# Side-chain replacements in a nanobody against a bacterial Dps protein

The starting design is a nanobody that sits against a helix and a nearby loop of its target, a bacterial DNA starvation/stationary phase protection protein (Dps).

Target: MAQTTTREANKENERTQKARLRTPTGFKEEEAKEIAKQLNGVLADCFTLYLKAKNFHWHLSGPHFRDYHLLFEEQAQEIFRMIDPLAERVRRVGSTTIRSIGDIVRLQKLDDNNADFVEAADMLEELIEDNQILLARLRDARSCCEEYEDVGSTSLLEEWIDQTEKRIWFLYETSRPHLSGGH

Starting nanobody: EVQLQASGGGFVQPGGSLRLSCAASGSISSLKYVGWFRQAPGKEREFVSAILWVADGFSYYADSVKGRFTISRDNSKNTVYLQMNSLRAEDTATYYCAPTPRRDFSEEPDYWGQGTQVTVSS

Predicted complex (target, then binder):
Amino acid sequence: MAQTTTREANKENERTQKARLRTPTGFKEEEAKEIAKQLNGVLADCFTLYLKAKNFHWHLSGPHFRDYHLLFEEQAQEIFRMIDPLAERVRRVGSTTIRSIGDIVRLQKLDDNNADFVEAADMLEELIEDNQILLARLRDARSCCEEYEDVGSTSLLEEWIDQTEKRIWFLYETSRPHLSGGH
Amino acid sequence: EVQLQASGGGFVQPGGSLRLSCAASGSISSLKYVGWFRQAPGKEREFVSAILWVADGFSYYADSVKGRFTISRDNSKNTVYLQMNSLRAEDTATYYCAPTPRRDFSEEPDYWGQGTQVTVSS
Repeated sequence: MAQTTTREANKENERTQKARLRTPTGFKEEEAKEIAKQLNGVLADCFTLYLKAKNFHWHLSGPHFRDYHLLFEEQAQEIFRMIDPLAERVRRVGSTTIRSIGDIVRLQKLDDNNADFVEAADMLEELIEDNQILLARLRDARSCCEEYEDVGSTSLLEEWIDQTEKRIWFLYETSRPHLSGGH
Repeated sequence: EVQLQASGGGFVQPGGSLRLSCAASGSISSLKYVGWFRQAPGKEREFVSAILWVADGFSYYADSVKGRFTISRDNSKNTVYLQMNSLRAEDTATYYCAPTPRRDFSEEPDYWGQGTQVTVSS
């Protein structure tokens, strides 16, 4: 009886604390929860991809060093700029967002890469694959938001979809073999 | 939960060809890679091939099948195919498809489903 009463009091306190972060919205609670689930998944992968792009930026070597070093930094910064608007959109739809590295690990779909050494060509291939996975996740999030008429979220997601396609394009063209006279 | 079901096995002569299918259903959005694995009697299950679900151009092969097998996908049918050419007796095995969460394909899938038997003999 006492343990059950203590657990019920803890649940009530958690519900009260959670209510302190509620935002007035036009979304039903269940809709806001599903939208937030999608956006927080994208956010987790933005953190993951940002760090991986920085990792490759730091550990790059080889004959195209400067070009790749700068490209990976530019793309890392572009991905980083998505983070705050994405987290704040979750708050505007009436939900809460990522609080910790632990939350990122639980939500990320992208793999970490902790290898001691990665060839530059493999870095490009992995970044292309990861951006394709992020792109698919962005599209799924957009479809979810569209279903609930969350036009604010779909507008942001559509812009980020285009940016992600551009990142893939730059990476792919950079990875193409030299066609004539090359070594 | 995503479900992957392998089919298309059969009997074939050495040097012949066969195409396996892996039909996906359920939580398809959870897929990252789809892998083919095989197990011959008395042997450990081994990696054969994998493909990235969301984009073309990201296919992986075990050394023993490179140049002979081709993996592909048709998202309109939610299906992955394994085209097996120049088949050899050592390709005889039960073939399974399963979701694989890592690109190095080192992690065992949680669920294998029913496999499809491929027998290569005279």

All structures and effects described here come from a prediction model and may not reflect real binding. Residues are numbered sequentially along each chain, not by an antibody scheme.

The binder's CDR1 holds the target loop at K109 and D111, while CDR2 lays nonpolar side chains along target helix residues I128 to A136. Binder Y33, Y60 and R103 converge on target E129. Every replacement is in the binder, and each mutant is compared with the parent sequence, the best design so far.

## K32E + R102K

In CDR1, K32 forms a salt bridge with target D111, hydrogen-bonds to the K109 backbone and touches K109 and I133. R102 in CDR3 only grazes target D111. What does K32E + R102K do?

Predicted affinity falls steeply, and the model cannot place the binder reliably. Putting an acid beside target D111 is a likely cause, though the replacements are not tested separately.

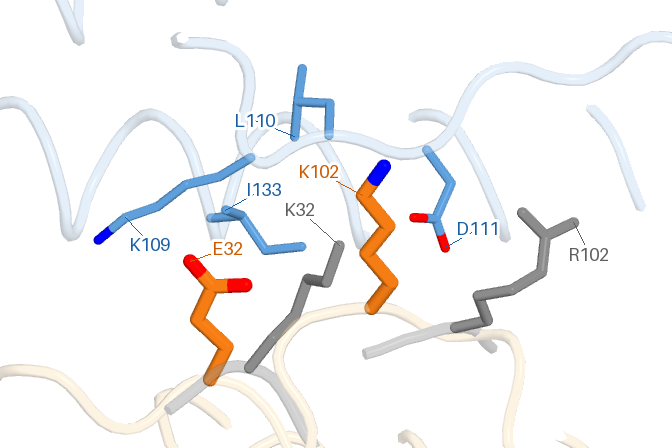
K32E + R102K near target K109, L110, D111 and I133, with old side chains gray, new ones orange and target residues blue. The close-ups each come from a single predicted structure, whose polar contacts are dashed; some don't hold up in repeat predictions, and the text doesn't count them.

## T100V

T100 in CDR3 has no lasting contact with the target. Does exchanging its hydroxyl for a methyl matter?

Predicted affinity is essentially unchanged. The similarly shaped valine also stays clear of the target, and it is not kept.

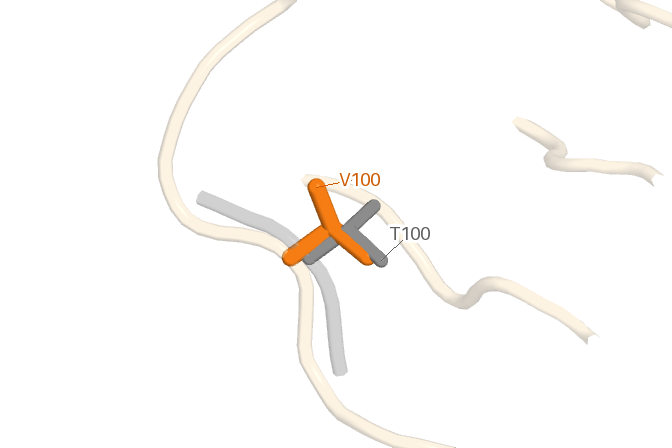
T100V, with no target residue close enough to draw.

## V54L + E107G

V54 in CDR2 rests on target Q132, I133 and A136, while E107 in CDR3 makes no steady contact. How does V54L + E107G fare?

It is inferior by the score and has no dependable pose. Leucine may fit the helix poorly, or glycine may loosen CDR3.

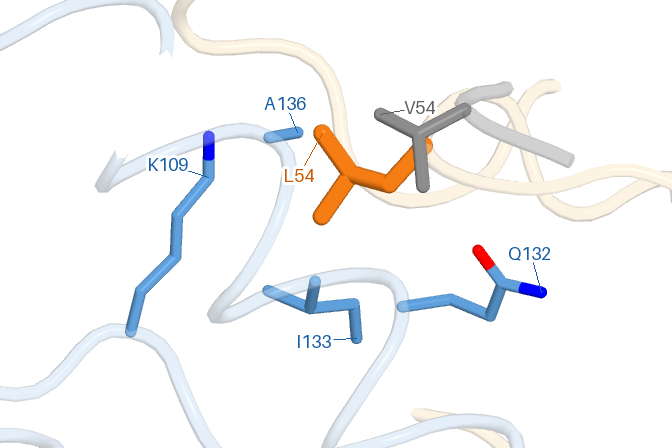
V54L laid onto the parent's pose, beside target K109, Q132, I133 and A136.

## L52A + F58N

In CDR2, L52 lies against target I133, and F58 covers target I128 and E129. What follows from L52A + F58N?

The mutant is predicted to bind far more weakly, and its position is uncertain. Both replacements remove nonpolar surface, probably leaving too little to seat CDR2 on the helix.

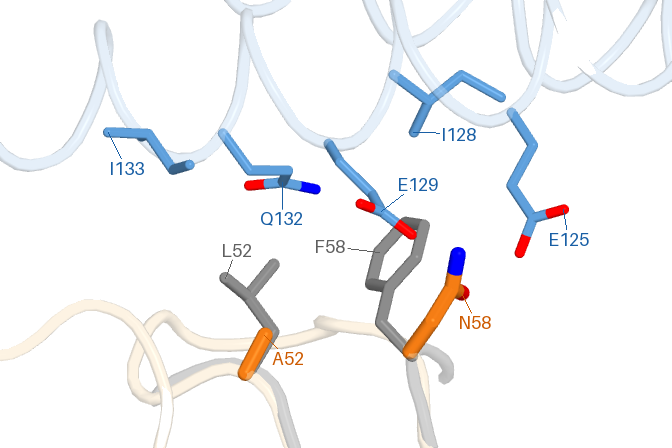
L52A + F58N laid onto the parent's pose, beside target E125, I128, E129, Q132 and I133.

## S29T + T100V

S29 in CDR1 makes a backbone hydrogen bond to target K109, while T100 is off the interface. What happens with S29T + T100V?

Predicted affinity rises, and this mutant becomes the parent sequence. T29 keeps the hydrogen bond and V100 remains out of contact. Binder Y33 now also leans on target E129, while binder V54 leaves target Q132. Since T100V alone is neutral, S29T probably supplies the gain, perhaps because its branched side chain steadies CDR1.

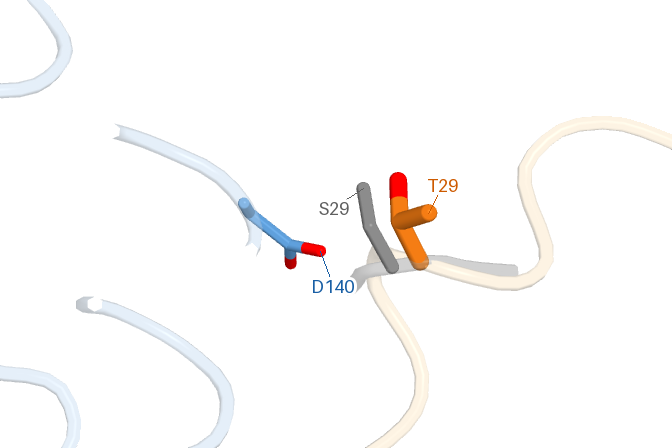
S29T beside target D140.

## Y33R

Y33 in CDR1 hydrogen-bonds to target E129 and rests against it. How does arginine compare?

Predicted affinity is much lower, even though R33 forms salt bridges with target D111 and E129. Binder K32 loses target I133, and binder R103 trades its bridge to target E126 for one to E125. The new charge apparently does not make up for the lost ring and unsettled neighbors.

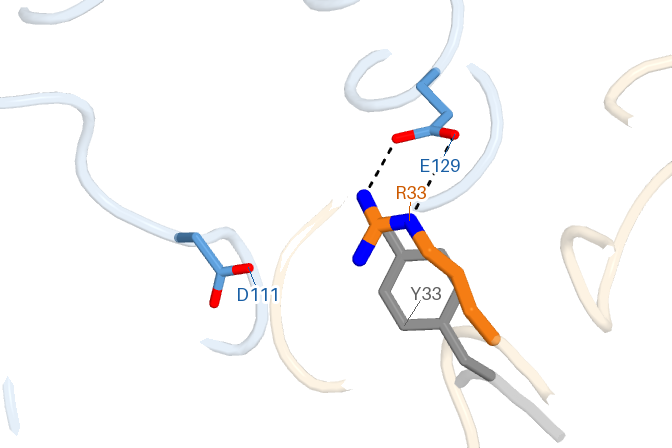
Y33R with target D111 and E129.

## Y33L + L52H

Y33 engages target E129, and L52 touches target I133. What comes of Y33L + L52H?

The mutant is far inferior by the score, and the pose shifts. L33 has no steady contact, while H52 hydrogen-bonds to target E129 and still touches I133. Binder Y60 loses target E129 and binder V54 loses target A136. New bonds to target Q132 and E125 seem a poor exchange for the original arrangement.

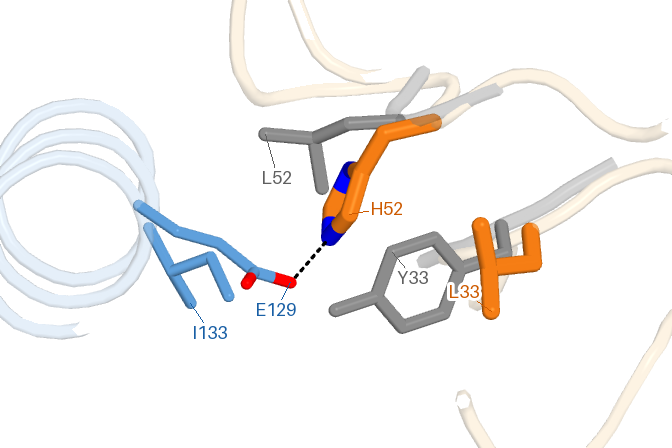
Y33L + L52H with target E129 and I133.

## R102T

In the current parent sequence, R102 forms a salt bridge with target D111. What is the effect of threonine?

Predicted affinity falls. T102 still touches target D111 but carries no charge, so the missing salt bridge is the likely reason.

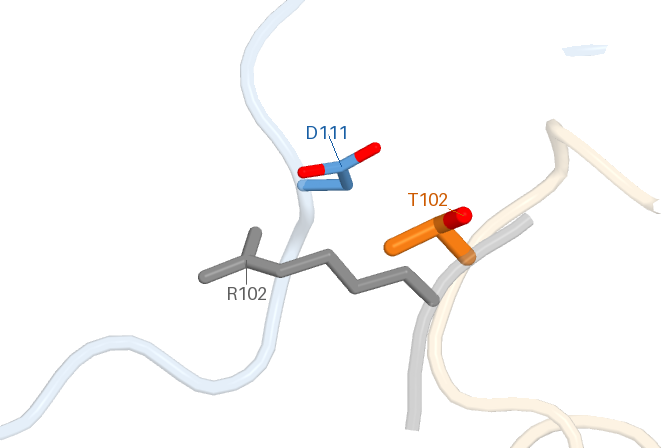
R102T beside target D111.

## F58R

F58 covers target I128 and E129, near the acidic E125. How does arginine do here?

The mutant is predicted to bind much more weakly. R58 touches target E125, I128 and E129, but forms no salt bridge. A flexible, charged chain is probably a poorer cover for this patch than a flat ring.

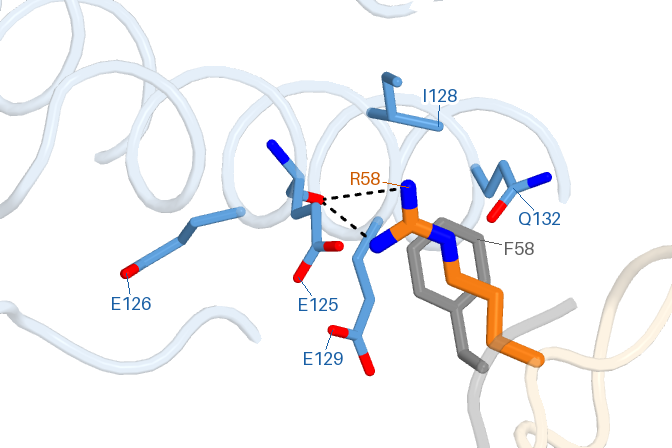
F58R with target E125, E126, I128, E129 and Q132.

## F58K

What if lysine takes the place of the F58 ring on target I128 and E129?

Predicted affinity drops sharply. K58 forms a salt bridge with target E125 but leaves I128 and E129, suggesting that the nonpolar packing is worth more than the charge pair.

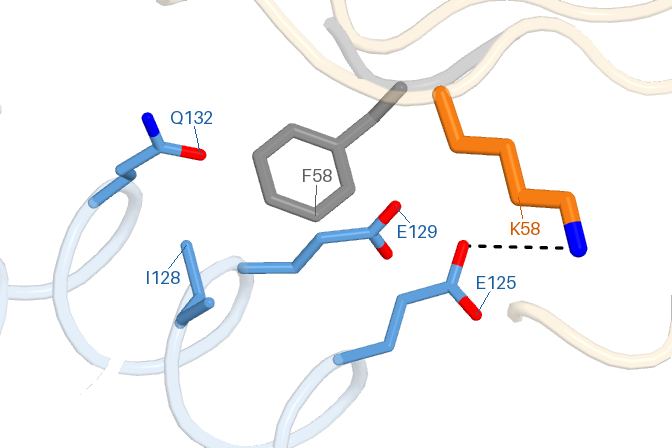
F58K with target E125, I128, E129 and Q132.

## V54I + R103K

V54 touches target I133 and A136. R103 in CDR3 forms salt bridges with target E126, E129 and D130 and a backbone hydrogen bond to D111, and lies near the target's positive K52. How does V54I + R103K compare?

It is far inferior by the score. I54 keeps valine's contacts, K103 retains target D111 and E129 but not E126 or D130, and binder K32 loses target I133. This mutant alone cannot show which replacement is responsible.

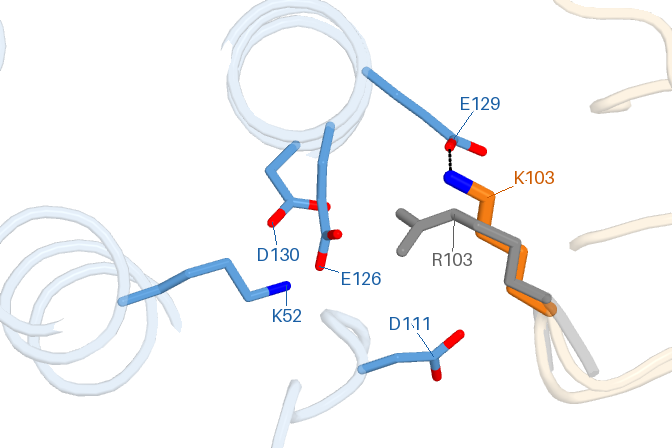
R103K with target K52, D111, E126, E129 and D130.

## F58I

What happens when isoleucine, also nonpolar, replaces F58 against target I128 and E129?

Predicted affinity is far lower, and no trustworthy pose emerges. Hydrophobicity alone seems insufficient, as the branched chain lacks the ring's reach and flat face.

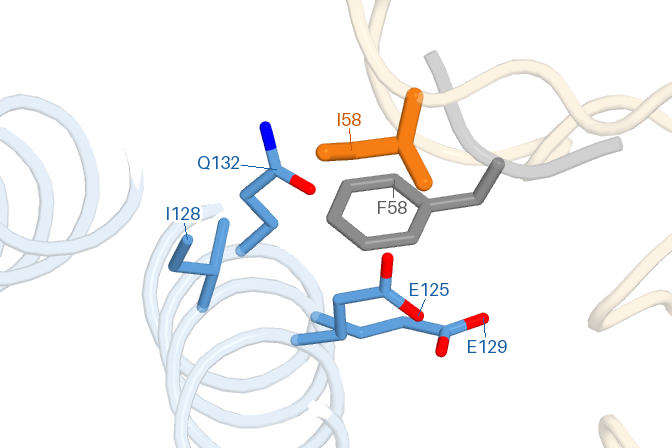
F58I with target E125, I128, E129 and Q132.

## Y33L + A55P

Y33 bonds to target E129, and A55 in CDR2 touches target Q132. What does Y33L + A55P bring?

Predicted affinity falls a long way, and the model settles on no clear placement. Leucine cannot supply tyrosine's hydrogen bond, and proline may distort CDR2. Either could be responsible.

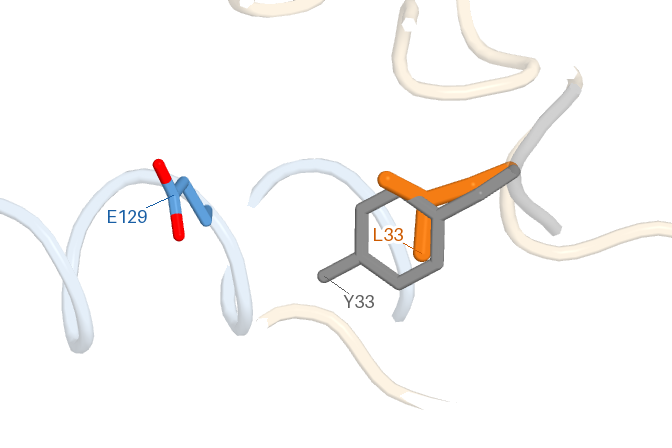
Y33L beside target E129.

## L52R

L52 rests on target I133, with the acidic E129 and D130 nearby. How does arginine fare?

The mutant is predicted to bind far more weakly and has no reliable pose. A long, charged side chain probably fits badly against the nonpolar target I133.

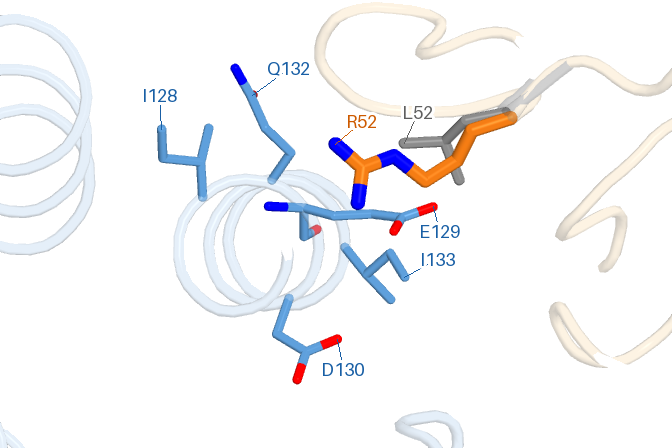
L52R laid onto the parent's pose, beside target I128, E129, D130, Q132 and I133.

## F58H

F58 presents an aromatic face to target I128 and E129. What does histidine's ring do there?

Predicted affinity is much lower. H58 hydrogen-bonds to target E125 and gives up the original packing. As with the other replacements here, the loss suggests a need for a large, nonpolar ring.

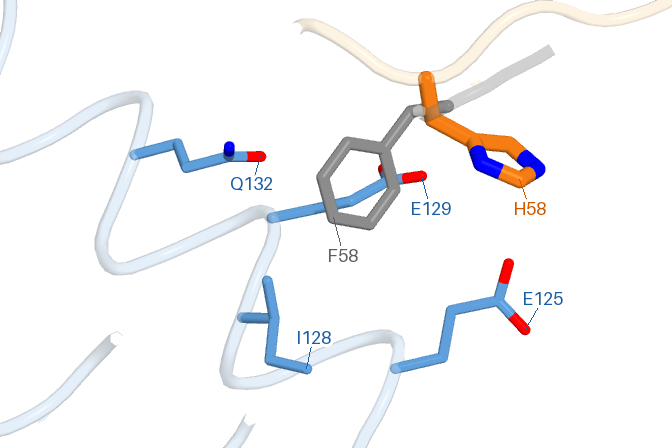
F58H with target E125, I128, E129 and Q132.

## V100D

V100 makes no sustained contact with the target. Does aspartate change anything?

The mutant is far inferior by the score. D100 is also out of contact, so the interface offers no direct explanation. The charge may disturb CDR3 or be repelled by the acidic site.

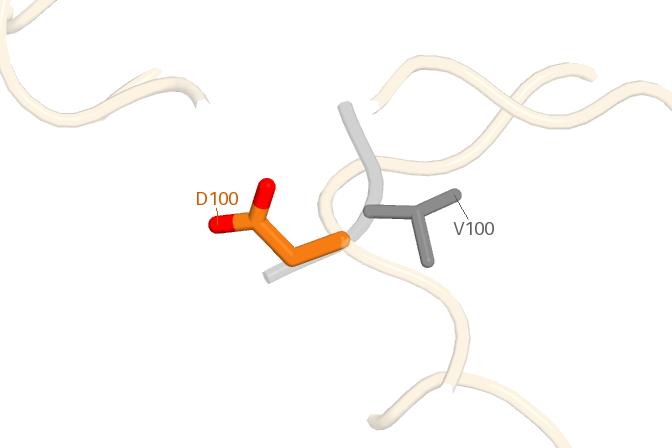
V100D, with no target residue close enough to draw.

## R103K

R103 bridges to target E126, E129 and D130, bonds to D111 and sits near target K52. What does lysine do as the only replacement?

Predicted affinity is higher, and the mutant becomes the parent sequence. K103 keeps the salt bridge with target E129 and the backbone hydrogen bond to D111. It loses the other bridges but is no longer close to target K52, which may relieve repulsion. This result points to V54I as the liability in V54I + R103K, perhaps through crowding.

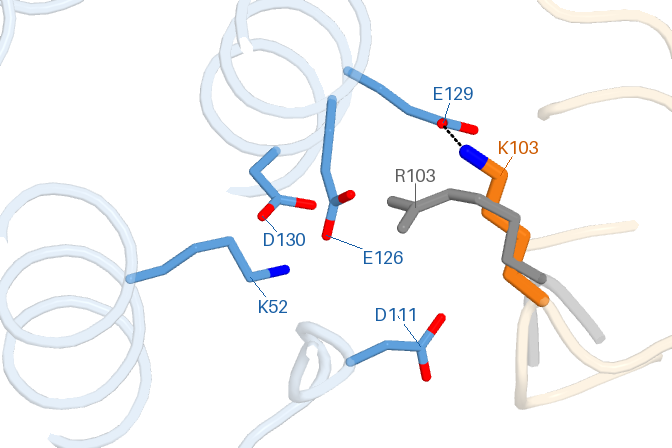
R103K with target K52, D111, E126, E129 and D130.

## L52F + P101R

L52 touches target I133, while P101 in CDR3 only brushes target K109 and D111. What results from L52F + P101R?

Predicted affinity falls sharply. F52 spreads over target E129, Q132 and I133, and R101 only skims D111. Binder D56 gains a backbone hydrogen bond to target Q132, but binder T29 and K32 lose theirs to target K109, and binder V54 leaves target A136. The larger ring may displace the binder, or losing proline may reshape CDR3.

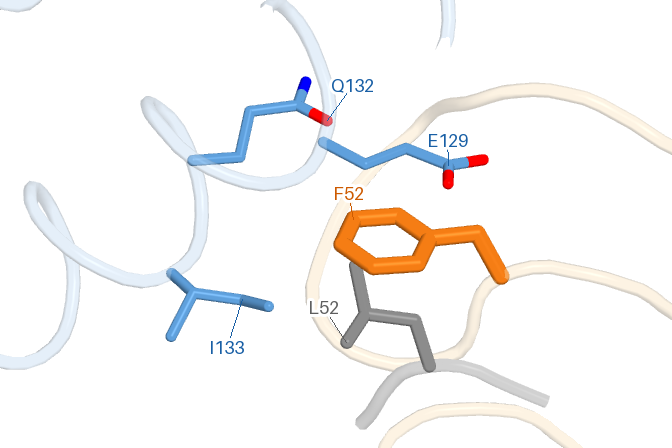
L52F with target E129, Q132 and I133.

## The resulting design

The best design overall carries S29T + T100V + R103K: EVQLQASGGGFVQPGGSLRLSCAASGSITSLKYVGWFRQAPGKEREFVSAILWVADGFSYYADSVKGRFTISRDNSKNTVYLQMNSLRAEDTATYYCAPVPRKDFSEEPDYWGQGTQVTVSS

It is far superior to the start by the score, although its modelled interface is only moderately confident.

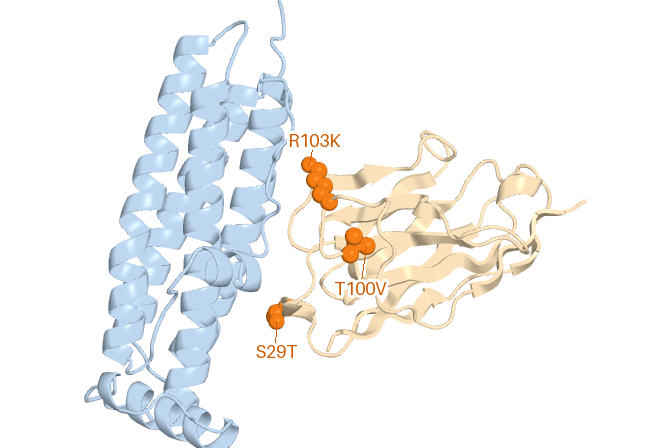
The final complex, with the target pale blue, the binder pale orange and side chains that differ from the start as orange spheres.

## What this target wants

At the target loop, the predictions favor threonine at binder position 29, which bonds to target K109 and touches D140 in the final model. They also favor positive side chains near target D111, as binder K32 and R102 provide.

Target E129 is the polar center, held by binder Y33, K103 and the untested framework residue Y60. Tyrosine is preferred at position 33, and lysine outscores arginine at 103.

Along the helix, the predictions favor nonpolar side chains of the right size: binder F58 over target I128 and E129, L52 on I133, V54 on I133 and A136, and A55 beside Q132. The evidence is strongest for F58, where every substitute is far inferior by the score.

The predictions argue against enlarging binder residue 54, putting charge at 52 or 58, and placing an acid at 100 or, probably, 32. Although the site is acidic, a new salt bridge does not raise predicted affinity here when it comes at the cost of an aromatic ring.